The target was a NIPSNAP family protein from Oricola, or possibly one domain of it. Its binding site was formed mainly by helices, with contributions from strands and loops, and the binder was a nanobody (VHH).

Target sequence: MLYEMRVYEHVEGCADKVRQRFIEEVVPRLPGHGIELLGVFTDADSGMLTYLTRYEDEEARDKAWASFGGDEGWKAAKAASEANGPLIAKQHKTVLKPLVPGLPNS

Starting nanobody sequence: QVQLVESGGGLVQAGGSLRLSCAASRSSIIGYDMGWYRQAPGKQRELVADIFVDGITRYADSVKGRFTIARDNAKNTAYLQMNSLKPEDTAVYYCNADHTSYPLESLWGQGTQVTVSS

Modelled complex:
């Protein structure tokens, strides 16, 4: 099992739009592309979106995100939300190893 | 960070042709799916064409048979050949690059105006 944390640095003024788009457009589509979401959070100080995912391995992760990126419904939602420019300035990715067995699936 | 710059827009008569270019800098486009989108005044930004890292292409129904997307990874550039242009094709055209592993990040050019006169 491969675990990954992703953190999105939002464009100034776009924190709420990033969160709303993630909840409404991203989360519902993740299972159909083989992406298991373990948890979604915001940084209490910065408001940056932070979330955890799990995959069988690195190849499965890469294929799953490529599949998600090609989803026509997602591409339409992304383009519409970014009509005035991108919402995310930078993202950070960290591959994680679990230290405690039996991490929650939700 | 990839930086995208569009060129090749302008004024053209209906039935004419234009070729848009999207030059990438600071990083290779090899790991990116490339796309062209357009936005007319008062409308949402819409997909025109995609070309994936494996070379597979997709087109909006409104442009099929008239537009052709291509990529040249060696020149770090994506192209949109637009033939048989109609007044309805008038819009700002944007180049987009999405990394195959991180598709929520957006790389957009500043756009190039295409105006089709009747």
């Amino acid at each position: 099992m491969l675990y990954e944390m992703r953190v999105y640095e939002h464009v100034e003024g776009c924190a709420d739009k990033v969160r709303q788009r993630f909840i409404e457009e991203v989360v519902p589509r993740l299972p159909g592309h083989g992406i298991e979401l373990l948890g979604v959070f915001t940084d209490a100080d910065s408001g940056m979106l932070t979330y955890l995912t799990r995959y069988e391995d690195e190849e499965a992760r890469d294929k799953a995100w490529a599949s998600f990126g090609g989803d026509e419904g997602w591409k339409a939602a992304k383009a519409a939300s970014e009509a005035n420019g991108p919402l995310i300035a930078k993202q950070h990715k960290t591959v994680l190893k679990p230290l405690v067995p039996g991490l929650p699936n939700s | 960070q990839v930086q995208l710059v569009e060129s090749g827009g302008g004024l053209v008569q209906a039935g004419g042709s234009l070729r848009l270019s999207c030059a990438a800098s600071r990083s290779s486009i090899i790991g990116y799916d490339m796309g062209w989108y357009r936005q007319a005044p008062g409308k949402q930004r819409e997909l025109v064409a995609d070309i994936f890292v494996d070379g597979i292409t997709r087109y909006a129904d409104s442009v099929k048979g008239r537009f052709t997307i291509a990529r040249d990874n060696a020149k770090n550039t994506a192209y949109l050949q637009m033939n048989s242009l109609k007044p309805e094709d008038t819009a700002v055209y944007y180049c987009n690059a999405d990394h195959t592993s991180y598709p929520l990040e957006s790389l957009w050019g500043q756009g190039t105006q295409v105006t089709v006169s009747s």

Residues were numbered sequentially along each chain, not by an antibody scheme. The site included target Phe22, Val26, Trp65, Phe68 and Trp74 in helices and Tyr8 in a strand, which together formed a hydrophobic pocket. It also included the helical Glu72, Lys75, Lys78 and Glu82 and the strand residues Arg6, Gln91 and Lys93. All structures and effects on binding were computed rather than measured. Each trial mutated the working design, the best nanobody up to that point, and was compared with it.

In trial 1, mutation of Pro103 to Trp, in CDR3, was predicted to strongly disfavor complex formation. The proline had rested against target Trp65, Phe68 and Gly69, with its backbone hydrogen-bonded to Lys78. The variant could not be placed reliably on the target. Tryptophan is much larger and lacks the ring that restrains proline's backbone, so crowding or a change in loop shape may have been responsible. Pro103 was kept.

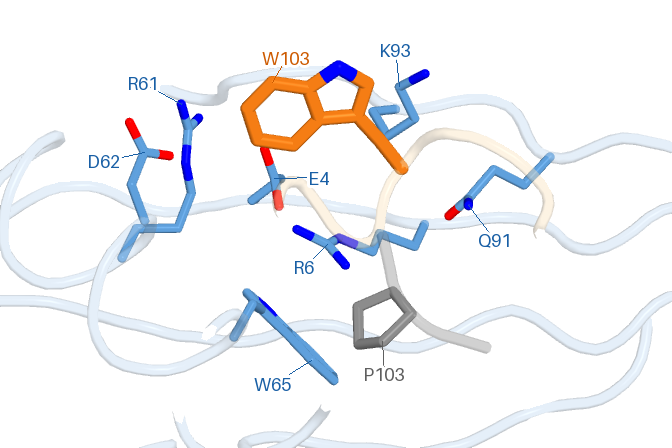
Pro103 to Trp laid onto the earlier design's pose near target Arg6, Asp62 and Trp65, with the old side chain gray, the new one orange and target residues blue. In every panel, a dashed line is a polar contact in that particular model; a bond that most other predictions lack is treated as absent in the text.

In trial 2, with Asp50 changed to Glu in CDR2, the binder was expected to grip the target more loosely than the working design did. Either acid lay against target Lys75 and formed a salt bridge with it, and in the variant binder Arg58 no longer sat close to that like-charged lysine. These contacts did not explain the loss, although the longer, more flexible glutamate may have fitted less well. Asp50 was retained.

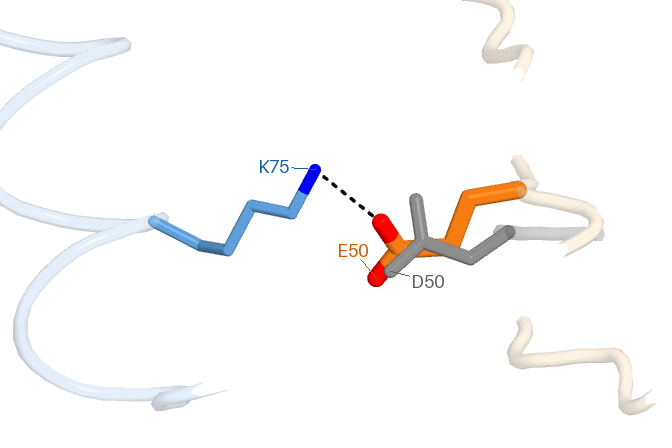
Asp50 to Glu beside target Lys75.

The trial 3 variant, combining Tyr102 to Leu and Ser106 to Asn in CDR3, showed greatly reduced predicted binding. Tyr102 had lain against target Arg6, Gln91 and Lys93, while Ser106 had hydrogen-bonded to Lys78 and Glu82 and touched Pro86. No dependable binding arrangement emerged for the variant. This trial alone could not apportion the loss between the mutations, and neither was adopted.

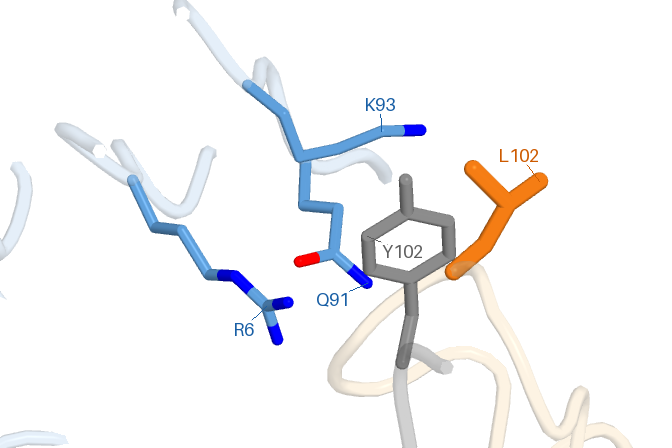
Tyr102 to Leu laid onto the earlier design's pose, with target Arg6, Gln91 and Lys93.

Trial 4 examined Ser106 to Pro. Modelled binding was sharply diminished, and the position of the binder became uncertain. Proline has no hydroxyl with which to reproduce the serine's hydrogen bonds to target Lys78 and Glu82, and it restricts the backbone. Either property could have unsettled this end of CDR3. The serine stayed.

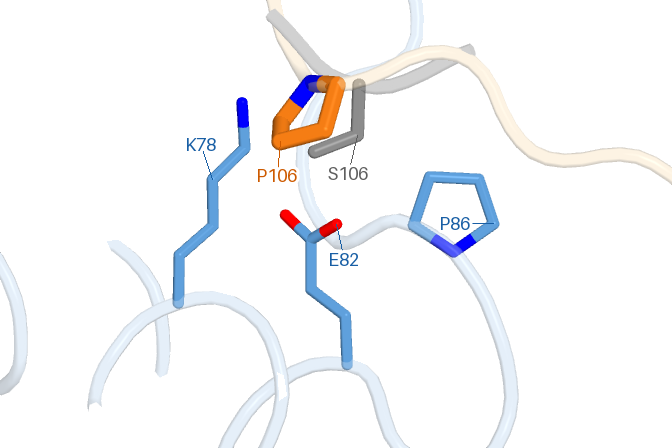
Ser106 to Pro laid onto the earlier design's pose, with target Lys78, Glu82 and Pro86.

In trial 5, the predicted affinity of the Phe52 to Asp variant decreased greatly. This CDR2 phenylalanine had covered target Gly70, where the absence of a side chain lets a flat ring approach the helix backbone. The variant yielded no trustworthy complex. Aspartate probably could not replace that nonpolar cover, and its charge would have been costly to bury. Phe52 was kept.

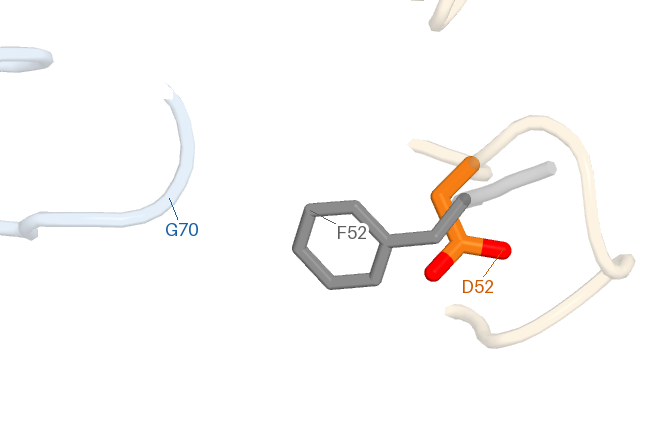
Phe52 to Asp near target Gly70.

In trial 6, after mutation of Leu104 to Val in CDR3, the binder showed a large computed loss in affinity. The leucine had occupied the pocket lined by target Tyr8, Phe22, Val26, Trp65, Phe68 and Trp74, and the variant could not be docked with confidence. Valine is also hydrophobic, but it is shorter and branches next to the backbone, so it plausibly matched the pocket poorly. The mutation was discarded.

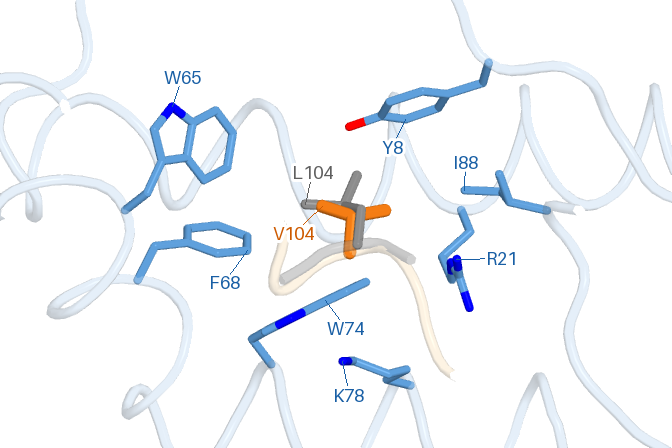
Leu104 to Val among target Tyr8, Trp65, Phe68 and Trp74.

In trial 7, Pro103 to Met was predicted to disfavor complex formation heavily. Methionine could in principle have offered a nonpolar surface to target Trp65 and Phe68, yet no reliable placement was found. The similar results with rigid tryptophan and flexible methionine suggested that proline's compact shape or backbone restraint mattered more than hydrophobicity alone. The working design was unchanged.

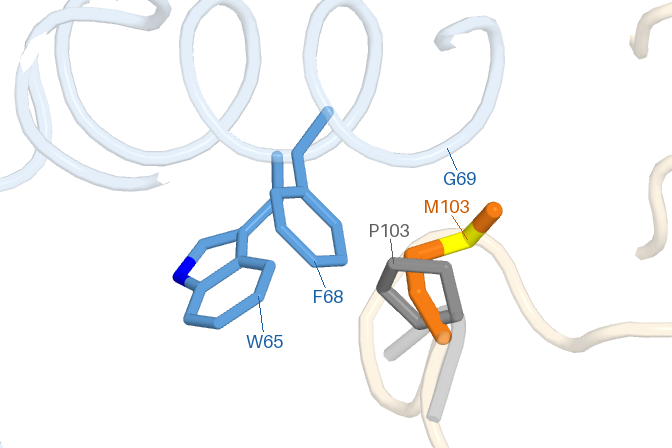
Pro103 to Met with target Trp65, Phe68 and Gly69.

In trial 8, once Ser106 to Asn was made on its own, the binder was expected to hold the target far more loosely. Its placement was again uncertain. Asparagine can form hydrogen bonds, but its larger amide may not have fitted where the serine hydroxyl met target Lys78 and Glu82. This mutation was therefore sufficient for a loss like that in trial 3, leaving the effect of Leu102 there unresolved. Ser106 was retained.

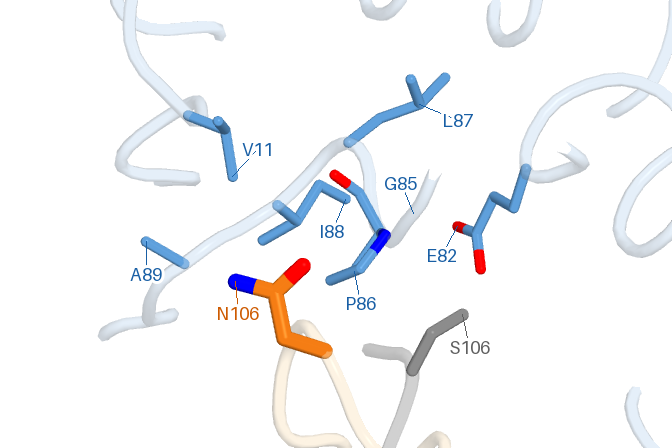
Ser106 to Asn laid onto the earlier design's pose, near target Glu82, Pro86 and Ile88.

In trial 9, the Tyr102 to Ser variant showed improved predicted binding. The tyrosine's packing against target Arg6, Gln91 and Lys93 gave way to hydrogen bonds from the serine to Gln91 and Lys93. Neighboring binder Ser101 also gained a hydrogen bond to Lys93. A small hydroxyl side chain appeared to suit these polar strand residues better than a bulky ring. The variant became the working design.

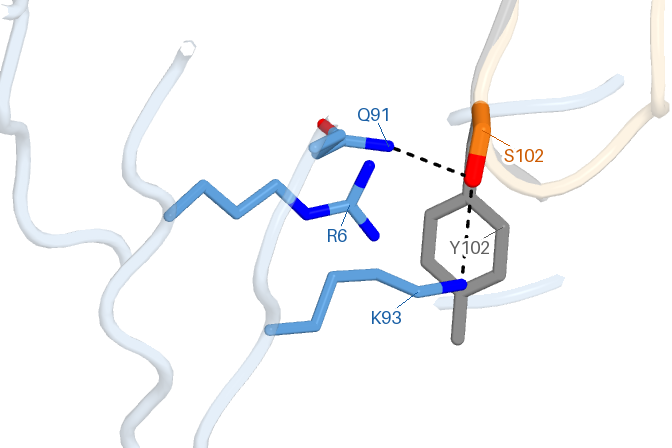
Tyr102 to Ser with target Arg6, Gln91 and Lys93.

Trial 10 examined Thr100 to Val together with Glu105 to Val, both in CDR3. Modelled binding was enhanced. Val100 preserved the threonine's backbone-to-backbone hydrogen bond with target Ala66 and also packed against that residue. Glu105 had touched target Gln91 and hydrogen-bonded to its backbone, while its own backbone bonded to Lys78. Val105 gave up those bonds and nestled against Tyr8, Ile88 and Gln91, and binder Ser106 lost its bond to target Glu82. Added nonpolar contact may have outweighed the polar losses, but neither mutation could be credited separately. Both were carried forward.

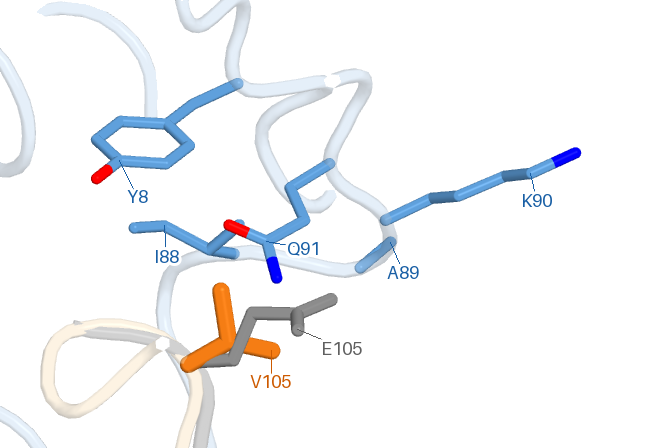
Glu105 to Val near target Tyr8, Ile88 and Gln91.

In trial 11, the computed affinity of the Arg58 to Asn variant fell markedly. This CDR2 arginine had lain along target Glu72, formed a salt bridge with it and hydrogen-bonded to the backbone of Gly70. The shorter, neutral asparagine only grazed Glu72 and Lys75. The arginine's reach and charge thus seemed to be worth more than any repulsion from nearby Lys75, and it was kept.

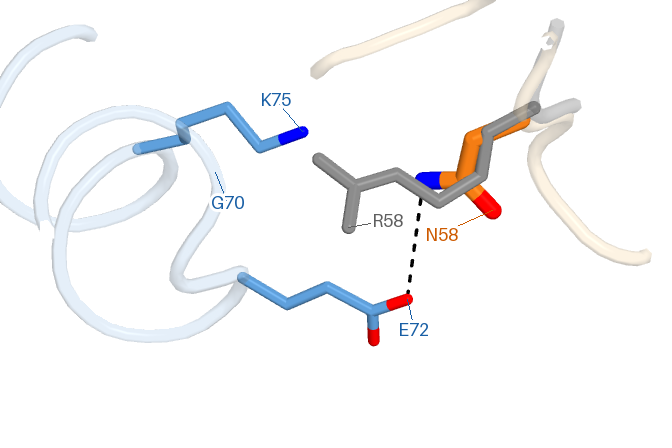
Arg58 to Asn with target Gly70, Glu72 and Lys75.

In trial 12, after Ser106 to Asp, the binder showed a steep loss in predicted affinity. In the working design the serine touched and hydrogen-bonded to target Lys78. Aspartate might have paired with that lysine, but it would also have brought negative charge near Glu82, and no convincing complex was obtained. Because neutral asparagine and proline had also fared badly, a close requirement for serine's size and geometry was a likelier common explanation than charge. The mutation was not adopted.

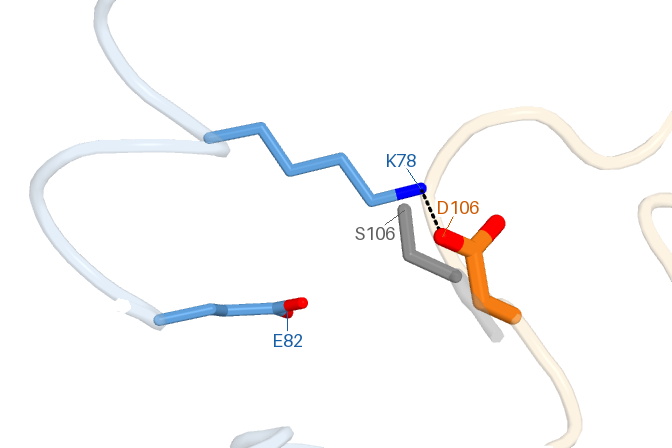
Ser106 to Asp with target Lys78 and Glu82.

In trial 13, Leu104 to Ile was predicted to strongly disfavor complex formation. Isoleucine touched the same pocket residues and added a hydrogen bond from its backbone to target Arg21, but contacts shifted elsewhere. Binder Asp50 lost its salt bridge with Lys75, and framework Tyr37 left Ala79. Framework Gln44 and Trp108 gained contact with target Ala83 and Pro86, respectively, and binder Arg45 altered its hydrogen bonding to Ala83. Branching next to the backbone, shared with valine, may have changed how the whole nanobody was seated. Leu104 remained.

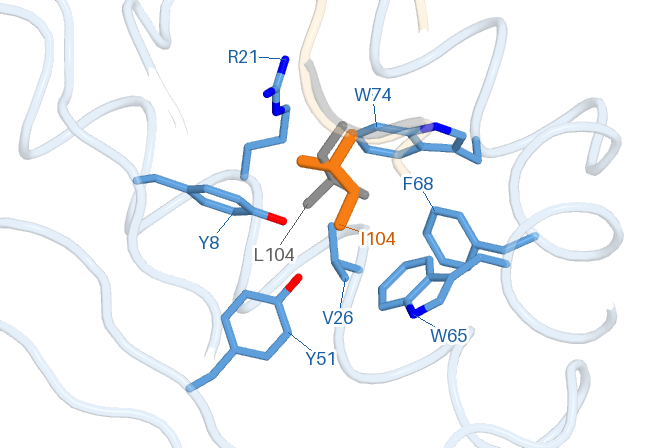
Leu104 to Ile among target Tyr8, Arg21, Val26, Trp65, Phe68 and Trp74.

In trial 14, with Ser101 changed to Asn and Leu104 to Phe, the binder was expected to grip the target much more loosely. Asn101 kept a backbone hydrogen bond to target Arg6, bonded to Lys93 through its backbone instead of its side chain, and touched Asp62. Phe104 stayed in the pocket but lost contact with Phe22, while binder Val105 came away from target Tyr8 and Ile88. The ring may have sat differently and displaced its neighbor, although the two effects were not separated. Neither mutation was kept.

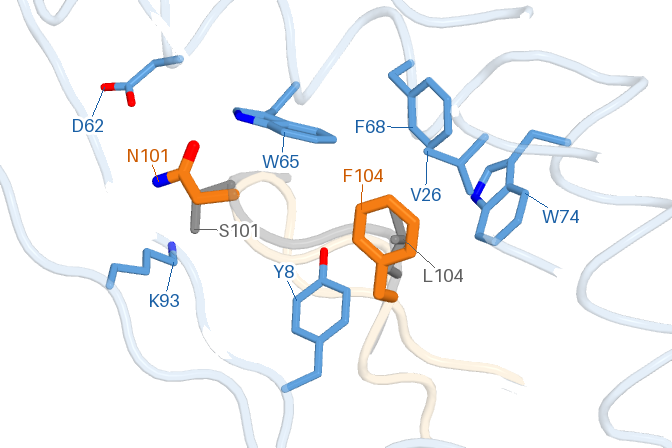
Leu104 to Phe and Ser101 to Asn, with target Tyr8, Asp62, Trp65, Phe68, Trp74 and Lys93.

In trial 15, the Asp33 to Asn variant showed improved binding in the prediction. Neither residue at this CDR1 position made lasting contact with the target. Elsewhere, framework Leu47 came to rest against target Lys75, and binder Val100 lost its packing against Ala66. Removing the charge may have acted indirectly on the nanobody's loops, but the contacts offered no clear explanation. Asn33 entered the working design.

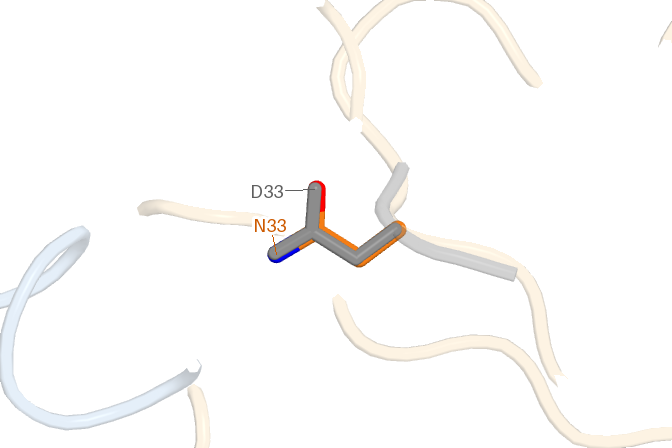
Asp33 to Asn, with no target residue close enough to be drawn.

Trial 16 examined Asp50 to Asn with Ser102 to Gly. Predicted binding was greatly diminished. Neutral Asn50 lost the salt bridge to target Lys75 and made no persistent contact. Gly102, lacking a hydroxyl, lost the hydrogen bonds to Gln91 and Lys93 and merely brushed Arg6 and Gln91. Contacts of binder Arg45 with Ala79, Leu47 with Lys75 and Phe52 with Gly70 also disappeared. Either mutation could have driven this broad loosening, and both were rejected.

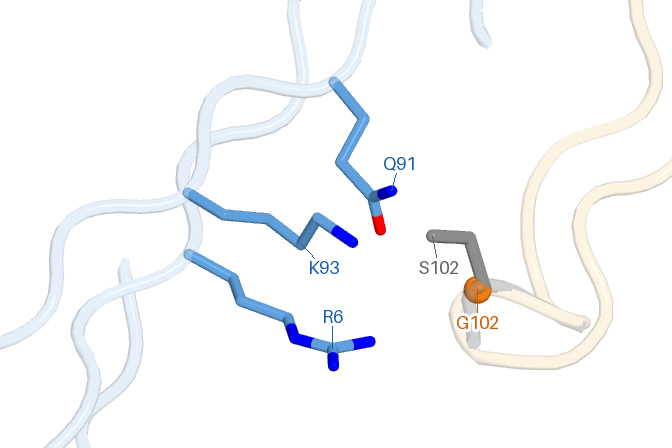
Ser102 to Gly with target Arg6, Gln91 and Lys93.

In trial 17, the computed affinity of the Ser101 to Gly variant was roughly maintained. Glycine preserved the backbone hydrogen bond to target Arg6 but lost the side-chain bond to Lys93. The Ser101 hydroxyl therefore appeared to contribute little, perhaps because binder Ser102 also engaged that lysine. With no clear gain, Ser101 was left in place.

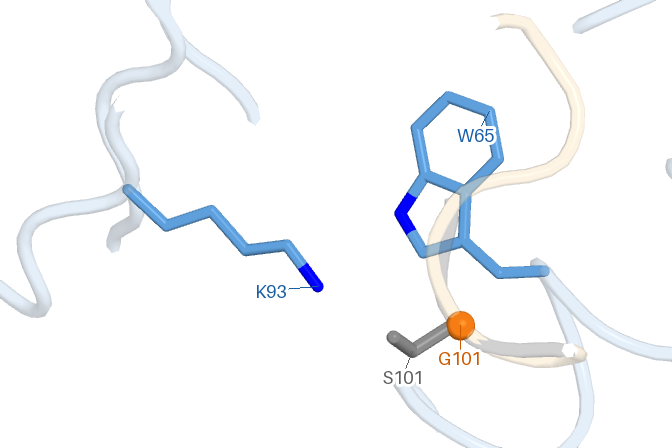
Ser101 to Gly near target Trp65 and Lys93.

In trial 18, after Phe52 to Ile and Leu104 to Phe, the binder showed a large loss in modelled affinity. Ile52 did not sustain the contact with target Gly70. Phe104 again missed Phe22 and lacked the backbone hydrogen bond that Leu104 by then made to Arg21. Binder Pro103 lost a backbone bond to target Trp74 and Val105 left Ile88, although Ser106 regained its bond to Glu82. The recurring changes suggested that phenylalanine fitted the pocket poorly, but it was never tested alone and Ile52 may have contributed. The working design was retained.

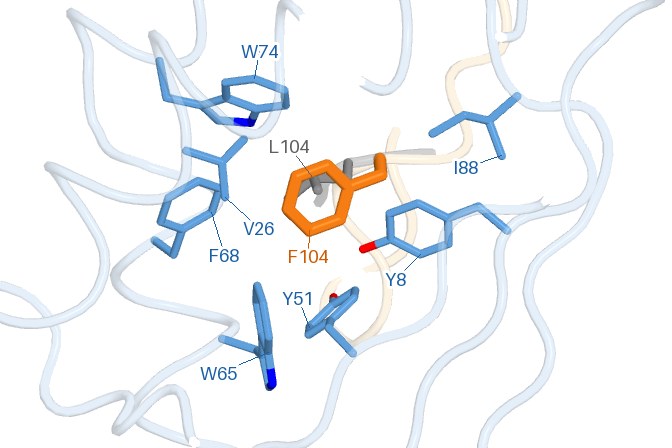
Leu104 to Phe among target Tyr8, Val26, Trp65, Phe68, Trp74 and Ile88.

In trial 19, Ser102 to Leu was predicted to disfavor complex formation. Leucine lay against target Gln91 and Lys93 but could not hydrogen-bond to them through its side chain. Binder Asp98, in CDR3, gained a salt bridge with Lys75, which evidently did not compensate. As with tyrosine, packing at this position seemed less useful than serine's hydrogen bonds. Ser102 was kept.

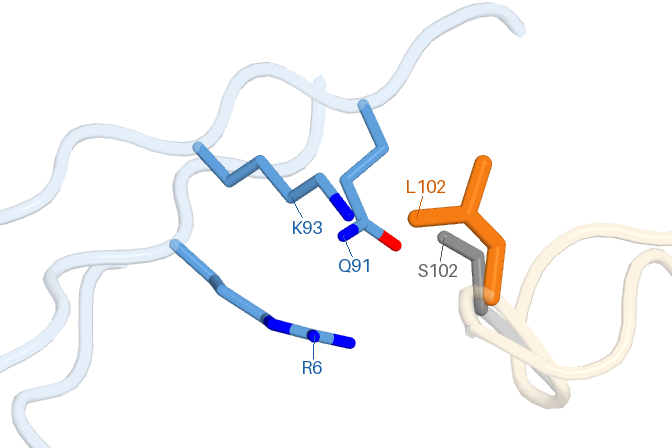
Ser102 to Leu with target Arg6, Gln91 and Lys93.

The best design overall was that from trial 15, carrying Asp33 to Asn, Thr100 to Val, Tyr102 to Ser and Glu105 to Val. It was predicted to bind far better than the starting nanobody, and its interface was modelled with confidence.

Final nanobody sequence: QVQLVESGGGLVQAGGSLRLSCAASRSSIIGYNMGWYRQAPGKQRELVADIFVDGITRYADSVKGRFTIARDNAKNTAYLQMNSLKPEDTAVYYCNADHVSSPLVSLWGQGTQVTVSS

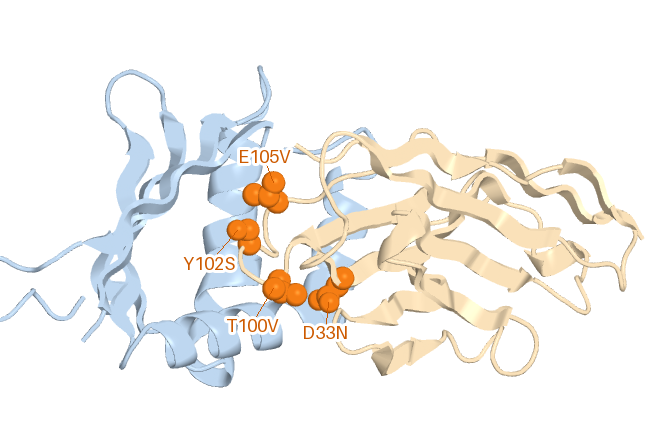
The whole final complex, with the target pale blue, the binder pale orange and the side chains that differ from the start as orange spheres.

The predictions favored a binder whose CDR3 matched the target's hydrophobic pocket in shape, with Leu104 inside it and Pro103 against target Trp65, Phe68 and Gly69. On either side, they favored serine: at 102 for target Gln91 and Lys93, and at 106 for Lys78. Valines at 100 and 105, near target Ala66 and Ile88, were favored as a pair, and Asn33 was favored without direct contact. Position 101 tolerated glycine. In CDR2, the preferred side chains were a short acid at 50 for target Lys75, an aromatic ring at 52 over Gly70 and a long, basic arginine at 58 for Glu72. Binder Asp98 paired with target Lys78, and framework Tyr37, Arg45, Leu47 and Trp108 met the stretch from Lys75 to Ala83, although none of these was varied.

The predictions argued against valine or isoleucine at 104, and less conclusively against phenylalanine there. They also disfavored large replacements for Pro103, bulky side chains at 102, and proline, asparagine or aspartate at 106. In CDR2, the changes to avoid were lengthening the acid at 50, placing an acid at 52 and exchanging Arg58 for a short, neutral residue.